The target is a CDGSH iron-sulfur domain-containing protein from Halobacteria.

Target sequence: MARLVRHDATGPRKLEEDDIDSEKGNVAICQCGLAETYPFCDGTHRTTRDERADELYVYETDEDDVRARRVVEDVVCSDE

Starting nanobody, numbered sequentially along the chain: QVQLVESGGGLVQPGGSLRLSCAASRSLSIFVVLGWYRQAPGKERESVASHFSSGRLYYADSVKGRFTISRDNAKNTVYLQMNSLKPEDTAVYYCTTEERGDGVDSWGQGTQVTVSS

Nothing here is measured in a lab: every structure and every effect is a computer prediction.

The first mutant of the nanobody carries Ser54Asn and Arg56Asn, and it comes out far behind the starting design in the prediction. In CDR2, Ser54 lies against the target's Glu36 and hydrogen-bonds to it through the backbone, while Arg56 rests on target Thr61, Asp64 and Val66. The mutant cannot be placed reliably. Losing a long, positive side chain beside an acidic patch may be the cost, but the two changes can't be separated.

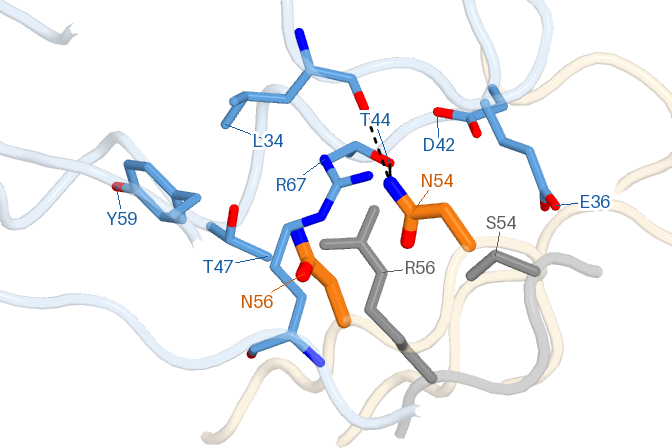
Arg56Asn and Ser54Asn near target Glu36, Asp42 and Thr44, with old side chains in gray, new ones in orange and target residues in blue. Throughout, dashed lines are the polar contacts of just the one model drawn; the discussion ignores those that don't recur across predictions.

Val32Ile with Phe52Leu is expected to hurt badly. Val32 in CDR1 sits against the target's Asp42, and Phe52 in CDR2 covers target Gly43 and Val66. Both positions stay hydrophobic but change shape, and with no dependable pose, the contacts don't explain the drop.

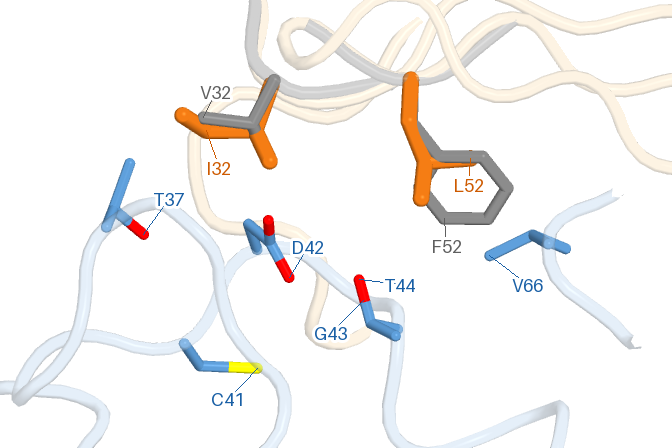
Phe52Leu and Val32Ile laid onto the earlier pose, near target Asp42, Gly43 and Val66.

With Ser54Asn, Asp102Tyr and Gly103Phe, predicted affinity decreases sharply. In CDR3, Asp102 forms a salt bridge with the target's Lys24, and Gly103 only grazes target Arg46. Two aromatic rings remove a charge and stiffen the loop, either of which could be why no convincing complex emerges.

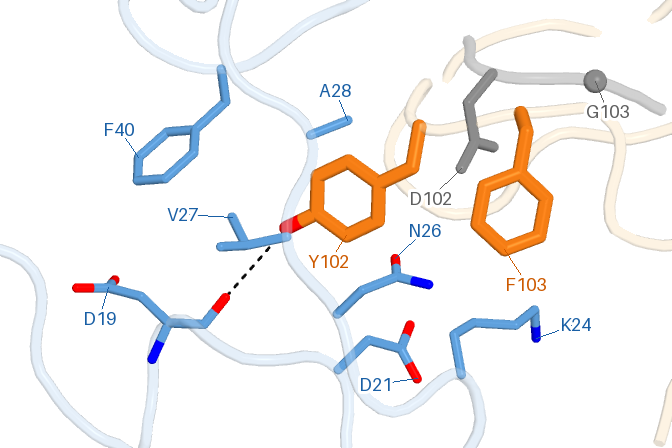
Asp102Tyr and Gly103Phe near target Asp21, Lys24 and Asn26.

Pairing Ser54Asn with Arg100Tyr is computed to be strongly unfavorable. Arg100 in CDR3 hydrogen-bonds to the side chain and backbone of the target's Asn26 and leans on target Ala28, although it is also near the like-charged Lys24. Tyrosine would relieve that repulsion but has fewer hydrogen-bond donors. The mutant's placement is too uncertain to show what it does.

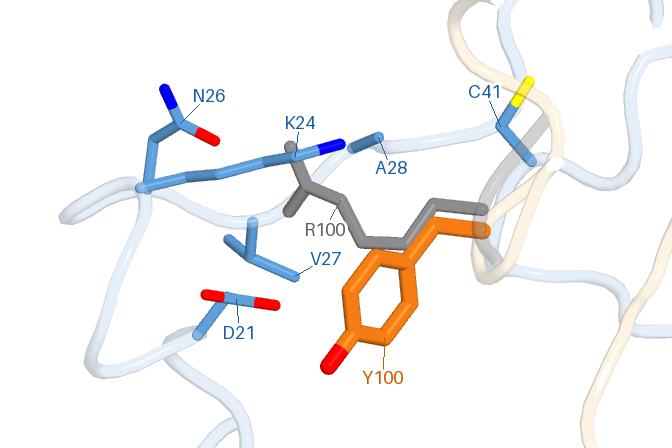
Arg100Tyr laid onto the earlier pose, near target Lys24, Asn26 and Ala28.

Val32Ile plus Asp105Glu comes out behind in the prediction. Each change adds a single carbon, one at the contact with target Asp42 and the other at a CDR3 salt bridge with target Lys24. The chemistry is conserved, yet the pose becomes unreliable, for no reason the contacts reveal.

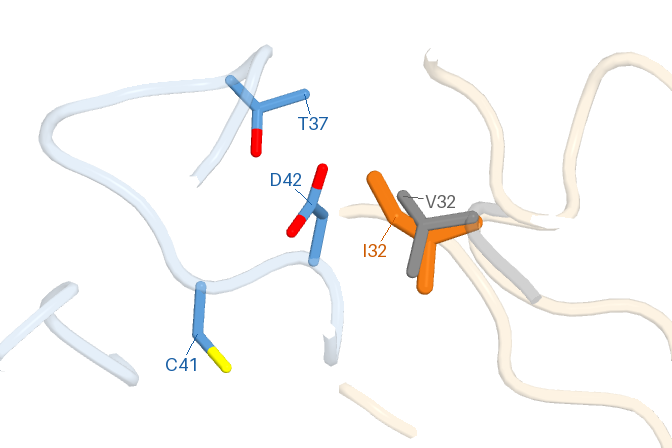
Val32Ile laid onto the earlier pose, near target Thr37, Cys41 and Asp42.

The mutant with Val33Ile, Ser53Asn and Tyr58His is expected to hurt a great deal. Val33 in CDR1 only brushes the target's Asp42, Gly43 and Arg46, and Ser53 in CDR2 hardly reaches target Glu36. Tyr58, also in CDR2, has the one firm contact, against target Arg67. No trustworthy pose results, so the cause stays open.

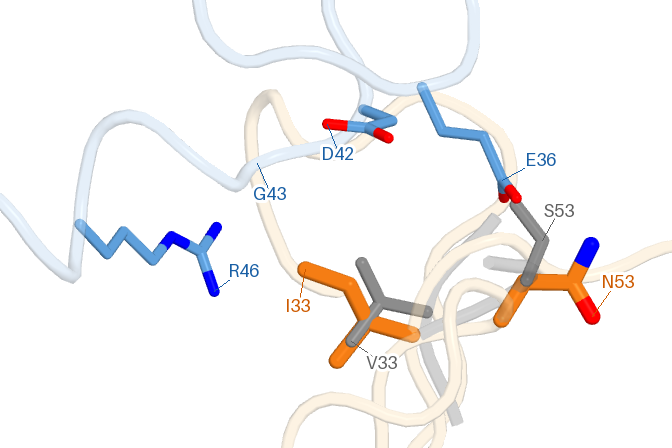
Val33Ile and Ser53Asn near target Glu36, Asp42, Gly43 and Arg46.

Predicted affinity decreases steeply with Tyr58Asp and Glu98Gln. An aspartate could in principle pair with the target's Arg67, where the tyrosine ring lies, but the mutant finds no settled position. In CDR3, glutamine gives up the charge behind Glu98's salt bridge to target Arg46, which is a plausible part of the loss.

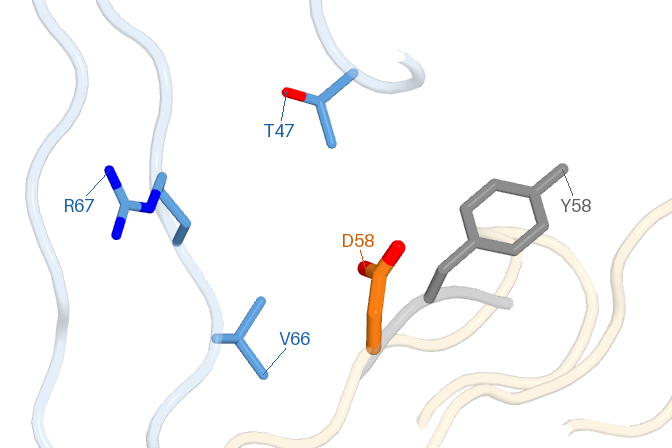
Tyr58Asp near target Thr47, Val66 and Arg67.

Arg56Asn together with Arg100His falls far behind in the prediction. The nanobody loses one arginine beside target Asp64 and Val66 and another at target Asn26, and the complex becomes uncertain. The shorter, largely neutral replacements may not reach those partners.

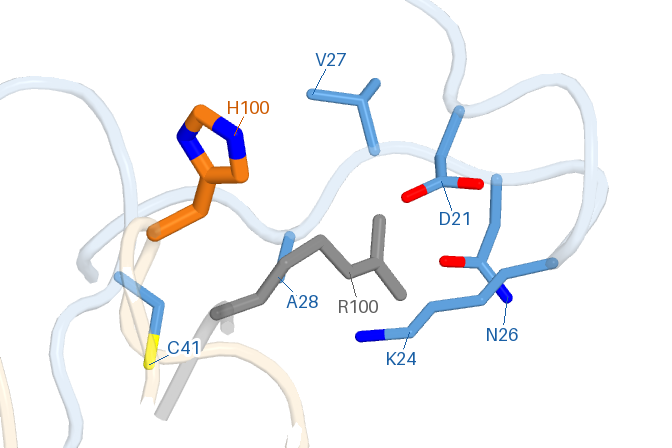
Arg100His near target Asp21, Lys24, Asn26 and Ala28.

Combining Phe52Leu, Arg100Tyr and Asp102Tyr is computed to be very unfavorable, again without a reliable pose. Besides reshaping the contact with target Gly43 and Val66, it replaces the CDR3 side chains that bond to target Asn26 and Lys24. That polar target loop may be a poor match for two rings.

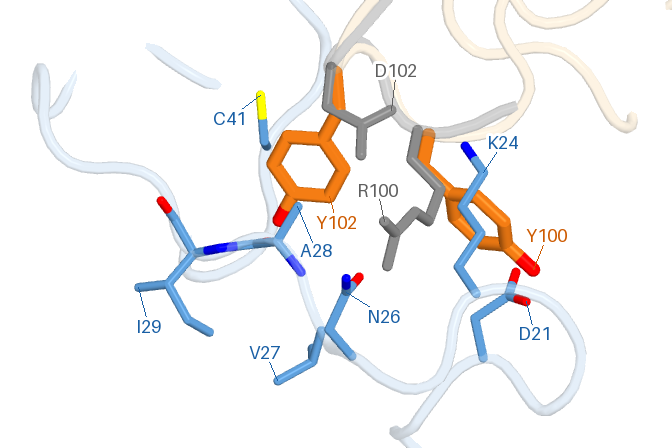
Arg100Tyr and Asp102Tyr laid onto the earlier pose, near target Asp21, Lys24 and Asn26.

For Phe52Lys, Ser54Gly and Gly101Asp, predicted affinity decreases by a wide margin. Lysine brings a charge to the nonpolar contact with target Gly43 and Val66, and glycine removes the side chain beside target Glu36. Aspartate replaces a CDR3 glycine whose backbone bonds to target Arg46. Any of these could contribute, as no credible pose is found.

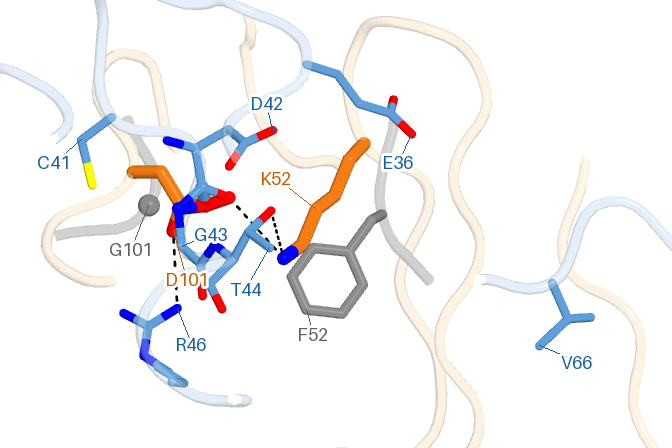
Gly101Asp and Phe52Lys near target Gly43, Arg46 and Val66.

Val33Thr with Gly101Asn comes out ahead in the prediction, and the pose shifts. Where valine made only glancing contacts, Thr33 hydrogen-bonds to the backbone of the target's Gly43 and rests on target Arg46. Asn101 trades glycine's bond to Arg46 for contacts with target Asp21, Lys24 and Asn26, bonding to both the side chain and backbone of Asn26. An amide can donate and accept hydrogen bonds, which probably suits this loop, though either change could drive the gain.

Elsewhere, the nanobody's Arg26 gains a salt bridge to target Glu23, its Arg100 moves clear of target Lys24, and its Asp61 loses a salt bridge to target Arg67. This mutant becomes the best design so far, and both changes carry forward.

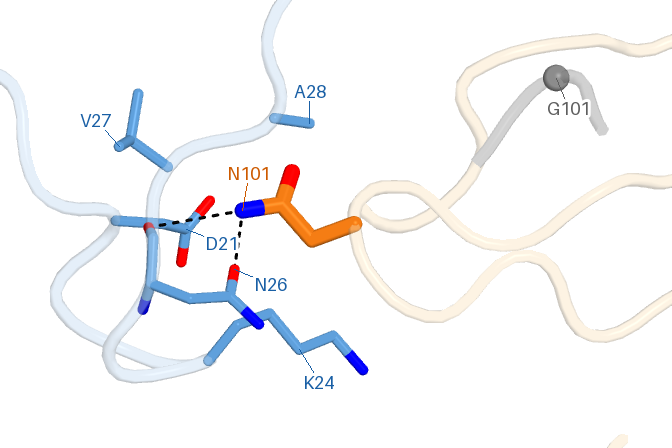
Gly101Asn near target Asp21, Lys24 and Asn26, with the old binder laid onto the new pose.

On that background, Ser54His plus Arg100Tyr is expected to hurt severely. Ser54 now hydrogen-bonds to the target's Glu36 and Asp42, and Arg100 forms salt bridges with target Asp21 and Glu23. Tyrosine cannot supply that positive charge, and histidine may crowd the serine's site. The mutant has no dependable pose.

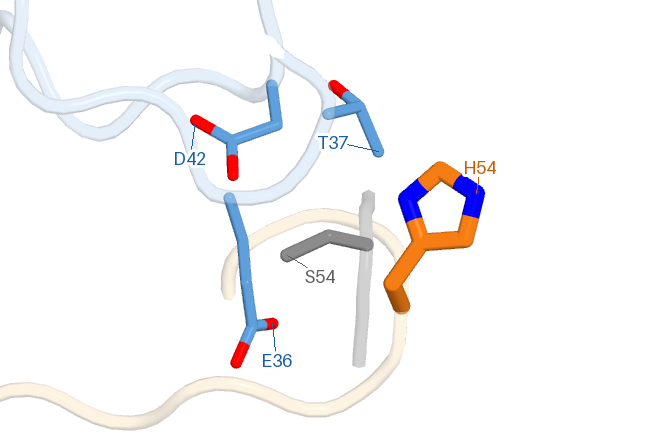
Ser54His near target Glu36, Thr37 and Asp42.

With Thr33Tyr, Phe52Leu and Tyr58Gly, predicted affinity increases. Tyr33 stays against the target's Arg46 but drops threonine's bond to Gly43. Leu52 keeps phenylalanine's contacts with target Gly43, Thr44 and Val66, losing only Thr47. Gly58 gives up the ring's packing on target Thr47 and Val66 and merely skims the stretch from Asp65 to Arg67.

The notable gains are in the backbone: the nanobody's Ser47 now bonds to target Arg67, Tyr59 to target Asp65, and Asn101 to target Asn26, although Arg26 loses its salt bridge to target Glu23. Removing the ring at 58 may let the two chains lie closer, but no mutant isolates that change. All three carry forward in the new best design so far.

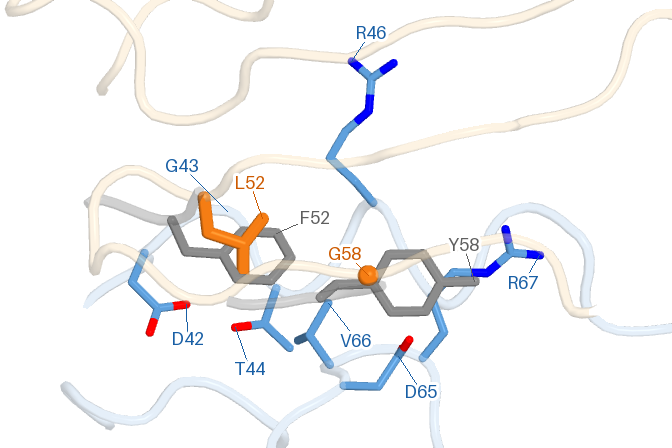
Phe52Leu and Tyr58Gly near target Gly43, Thr44, Asp65, Val66 and Arg67.

Adding Val32Leu and Asp102Glu leaves predicted affinity about the same. Leu32 touches the target's Asp42 and Gly43 just as valine does. The longer Glu102 makes a salt bridge to target Lys24, which Asp102 by now scarcely reaches, while Asn101 loses contact with target Ala28. An exposed salt bridge may be worth little here, and neither change is kept.

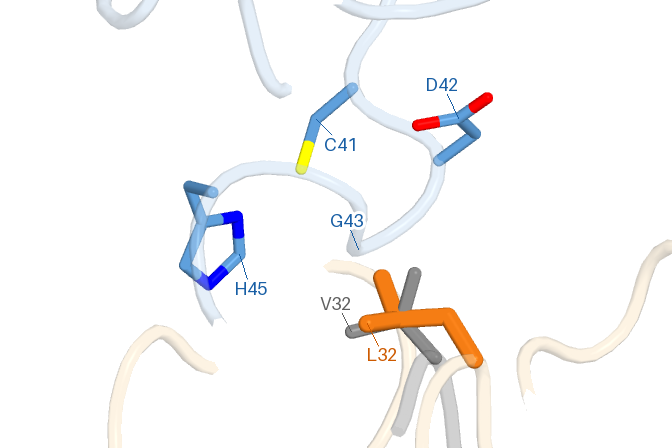
Val32Leu near target Cys41, Asp42, Gly43 and His45.

Arg56Ala with Gly58Ser is computed to be heavily unfavorable. Arg56 lies against target Val66 and forms a salt bridge with target Glu36, whereas alanine holds no lasting contact. Ser58 only brushes target Arg67. The backbone bonds from the nanobody's Ser47, Leu57 and Tyr59 to the target's 65–67 stretch all disappear, suggesting that this edge of the interface loosens.

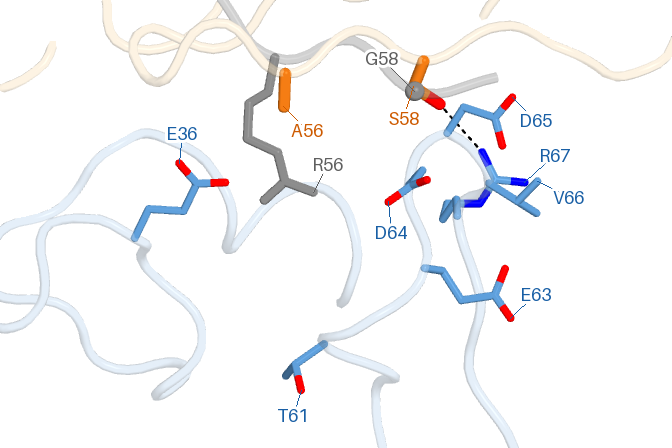
Arg56Ala and Gly58Ser near target Glu36, Asp65, Val66 and Arg67.

The mutant carrying Ser54Asn, Asp102Glu and Val104Ala comes out level in the prediction. Ser54 makes little contact in the current pose, and asparagine reaches target Glu36 and hydrogen-bonds to target Asp42. Glu102 again pairs with target Lys24, and position 104 in CDR3 stays off the target with either residue. The gains may be offset by losses, including Arg100's salt bridge to target Asp21. The changes are not kept.

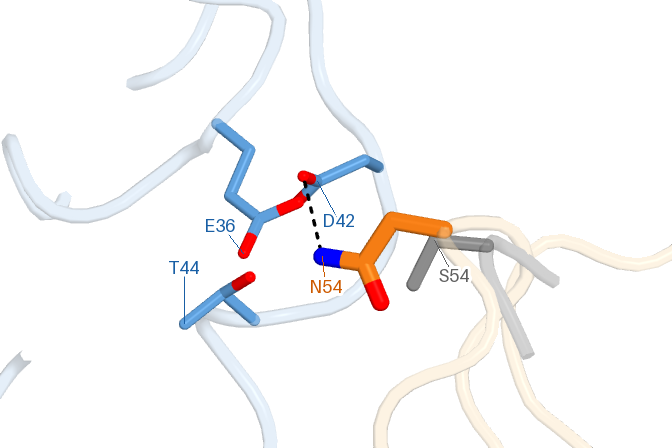
Ser54Asn near target Glu36, Asp42 and Thr44.

Val32Leu, Ser54Asn and Gly103Phe together are computed to be neutral. Leu32 exchanges target Asp42 for His45, and Asn54 bonds to Asp42. Phe103 settles on target Ala28 and Cys41, where glycine has no stable contact, but Asn101 loses Ala28, so the ring may simply be taking over a neighbor's place. The best design so far stands, though Ser54Asn and Gly103Phe, both seen in earlier losing mutants, appear tolerable on this background.

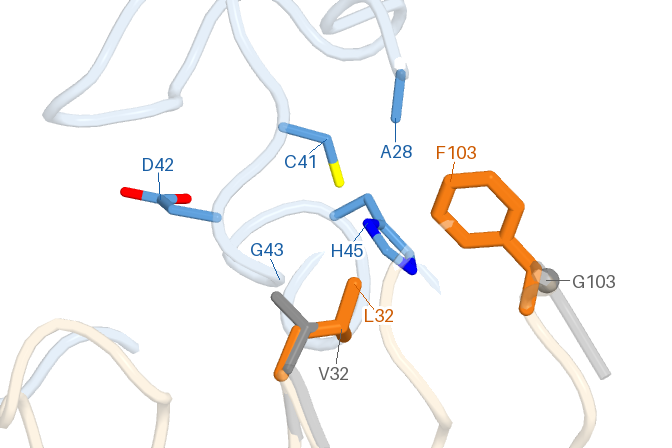
Val32Leu and Gly103Phe near target Ala28, Cys41, Gly43 and His45.

Leu57Lys, Gly58Lys and Asp102Glu put the design far behind in the prediction. The CDR2 lysines might seem good partners for the target's Asp64 and Asp65, but they make only faint contact. Position 57 loses its backbone pairing with target Val66, and the bonds from the nanobody's Ser47 and Tyr59 go too. Glu102 pairs with target Lys24 as it does in two neutral mutants, so the lysines are the likelier cause.

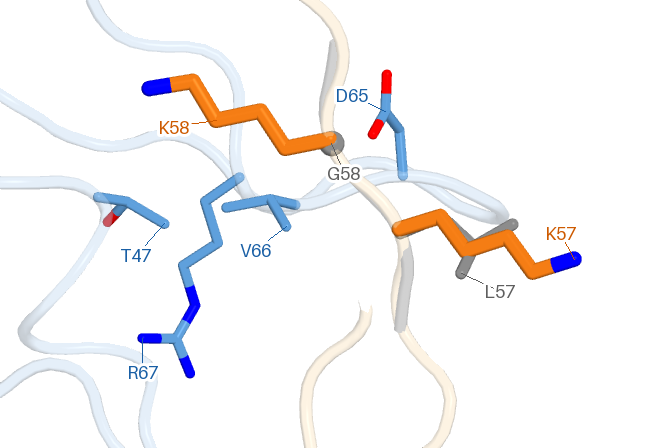
Gly58Lys and Leu57Lys near target Asp65, Val66 and Arg67.

Tyr33Phe, Leu57Phe and Gly58Ser are expected to hurt greatly. Phe33 rests on the target's Arg46 just as tyrosine does, but Phe57 and Ser58 only graze the target around Asp65 and Val66. The same three backbone bonds are lost. That happens in every mutant that replaces Gly58, which points to the glycine, although each also changes a neighbor.

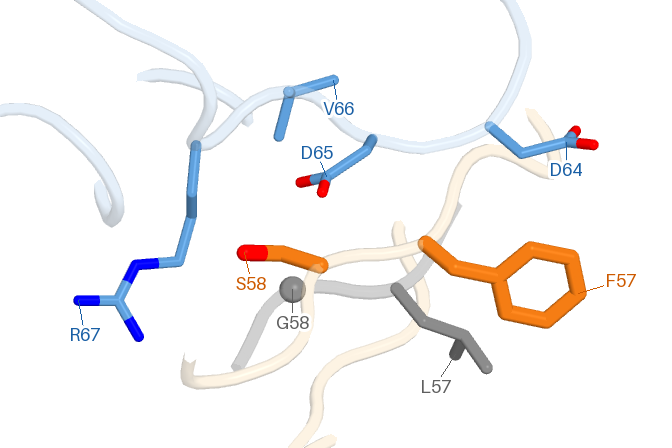
Leu57Phe and Gly58Ser near target Asp64, Asp65, Val66 and Arg67.

The best design overall differs from the start by Val33Tyr, Phe52Leu, Tyr58Gly and Gly101Asn. It comes out far ahead of the start in the prediction, with moderate confidence in the modelled interface.

Its sequence: QVQLVESGGGLVQPGGSLRLSCAASRSLSIFVYLGWYRQAPGKERESVASHLSSGRLGYADSVKGRFTISRDNAKNTVYLQMNSLKPEDTAVYYCTTEERNDGVDSWGQGTQVTVSS

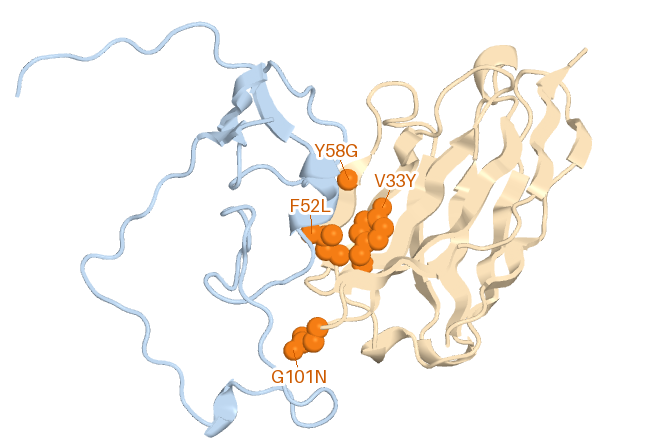
The whole final complex, with the target in pale blue, the nanobody in pale orange and the side chains that differ from the start as orange spheres.

Against this target, the predictions favor close backbone contact with the loop from Asp65 to Arg67, made by nanobody positions 47, 57 and 59. Glycine at 58 and leucine at 57 seem to suit that arrangement. Beside them, Arg56 pairs with target Glu36, and framework Lys64 with target Asp65. In the middle of the interface, the favored design has hydrophobic side chains at 32 and 52 over target Gly43, and an aromatic ring at 33 against target Arg46.

In CDR3, the predictions favor polar side chains with matched charges. Glu98 and Asp105 meet the target's Arg46 and Arg49, Glu99 meets its Lys24, Arg100 meets its Asp21 and Glu23, and the amide of Asn101 bonds to its Asn26.

The changes to avoid are replacing Arg56 or Arg100, neutralizing Glu98, and giving 58 a side chain once the backbone bonds have formed. Mutants that do these things all come out far behind, though always with other changes alongside. Extra contacts from 54, 102 or 103 bring no predicted gain in the combinations tried.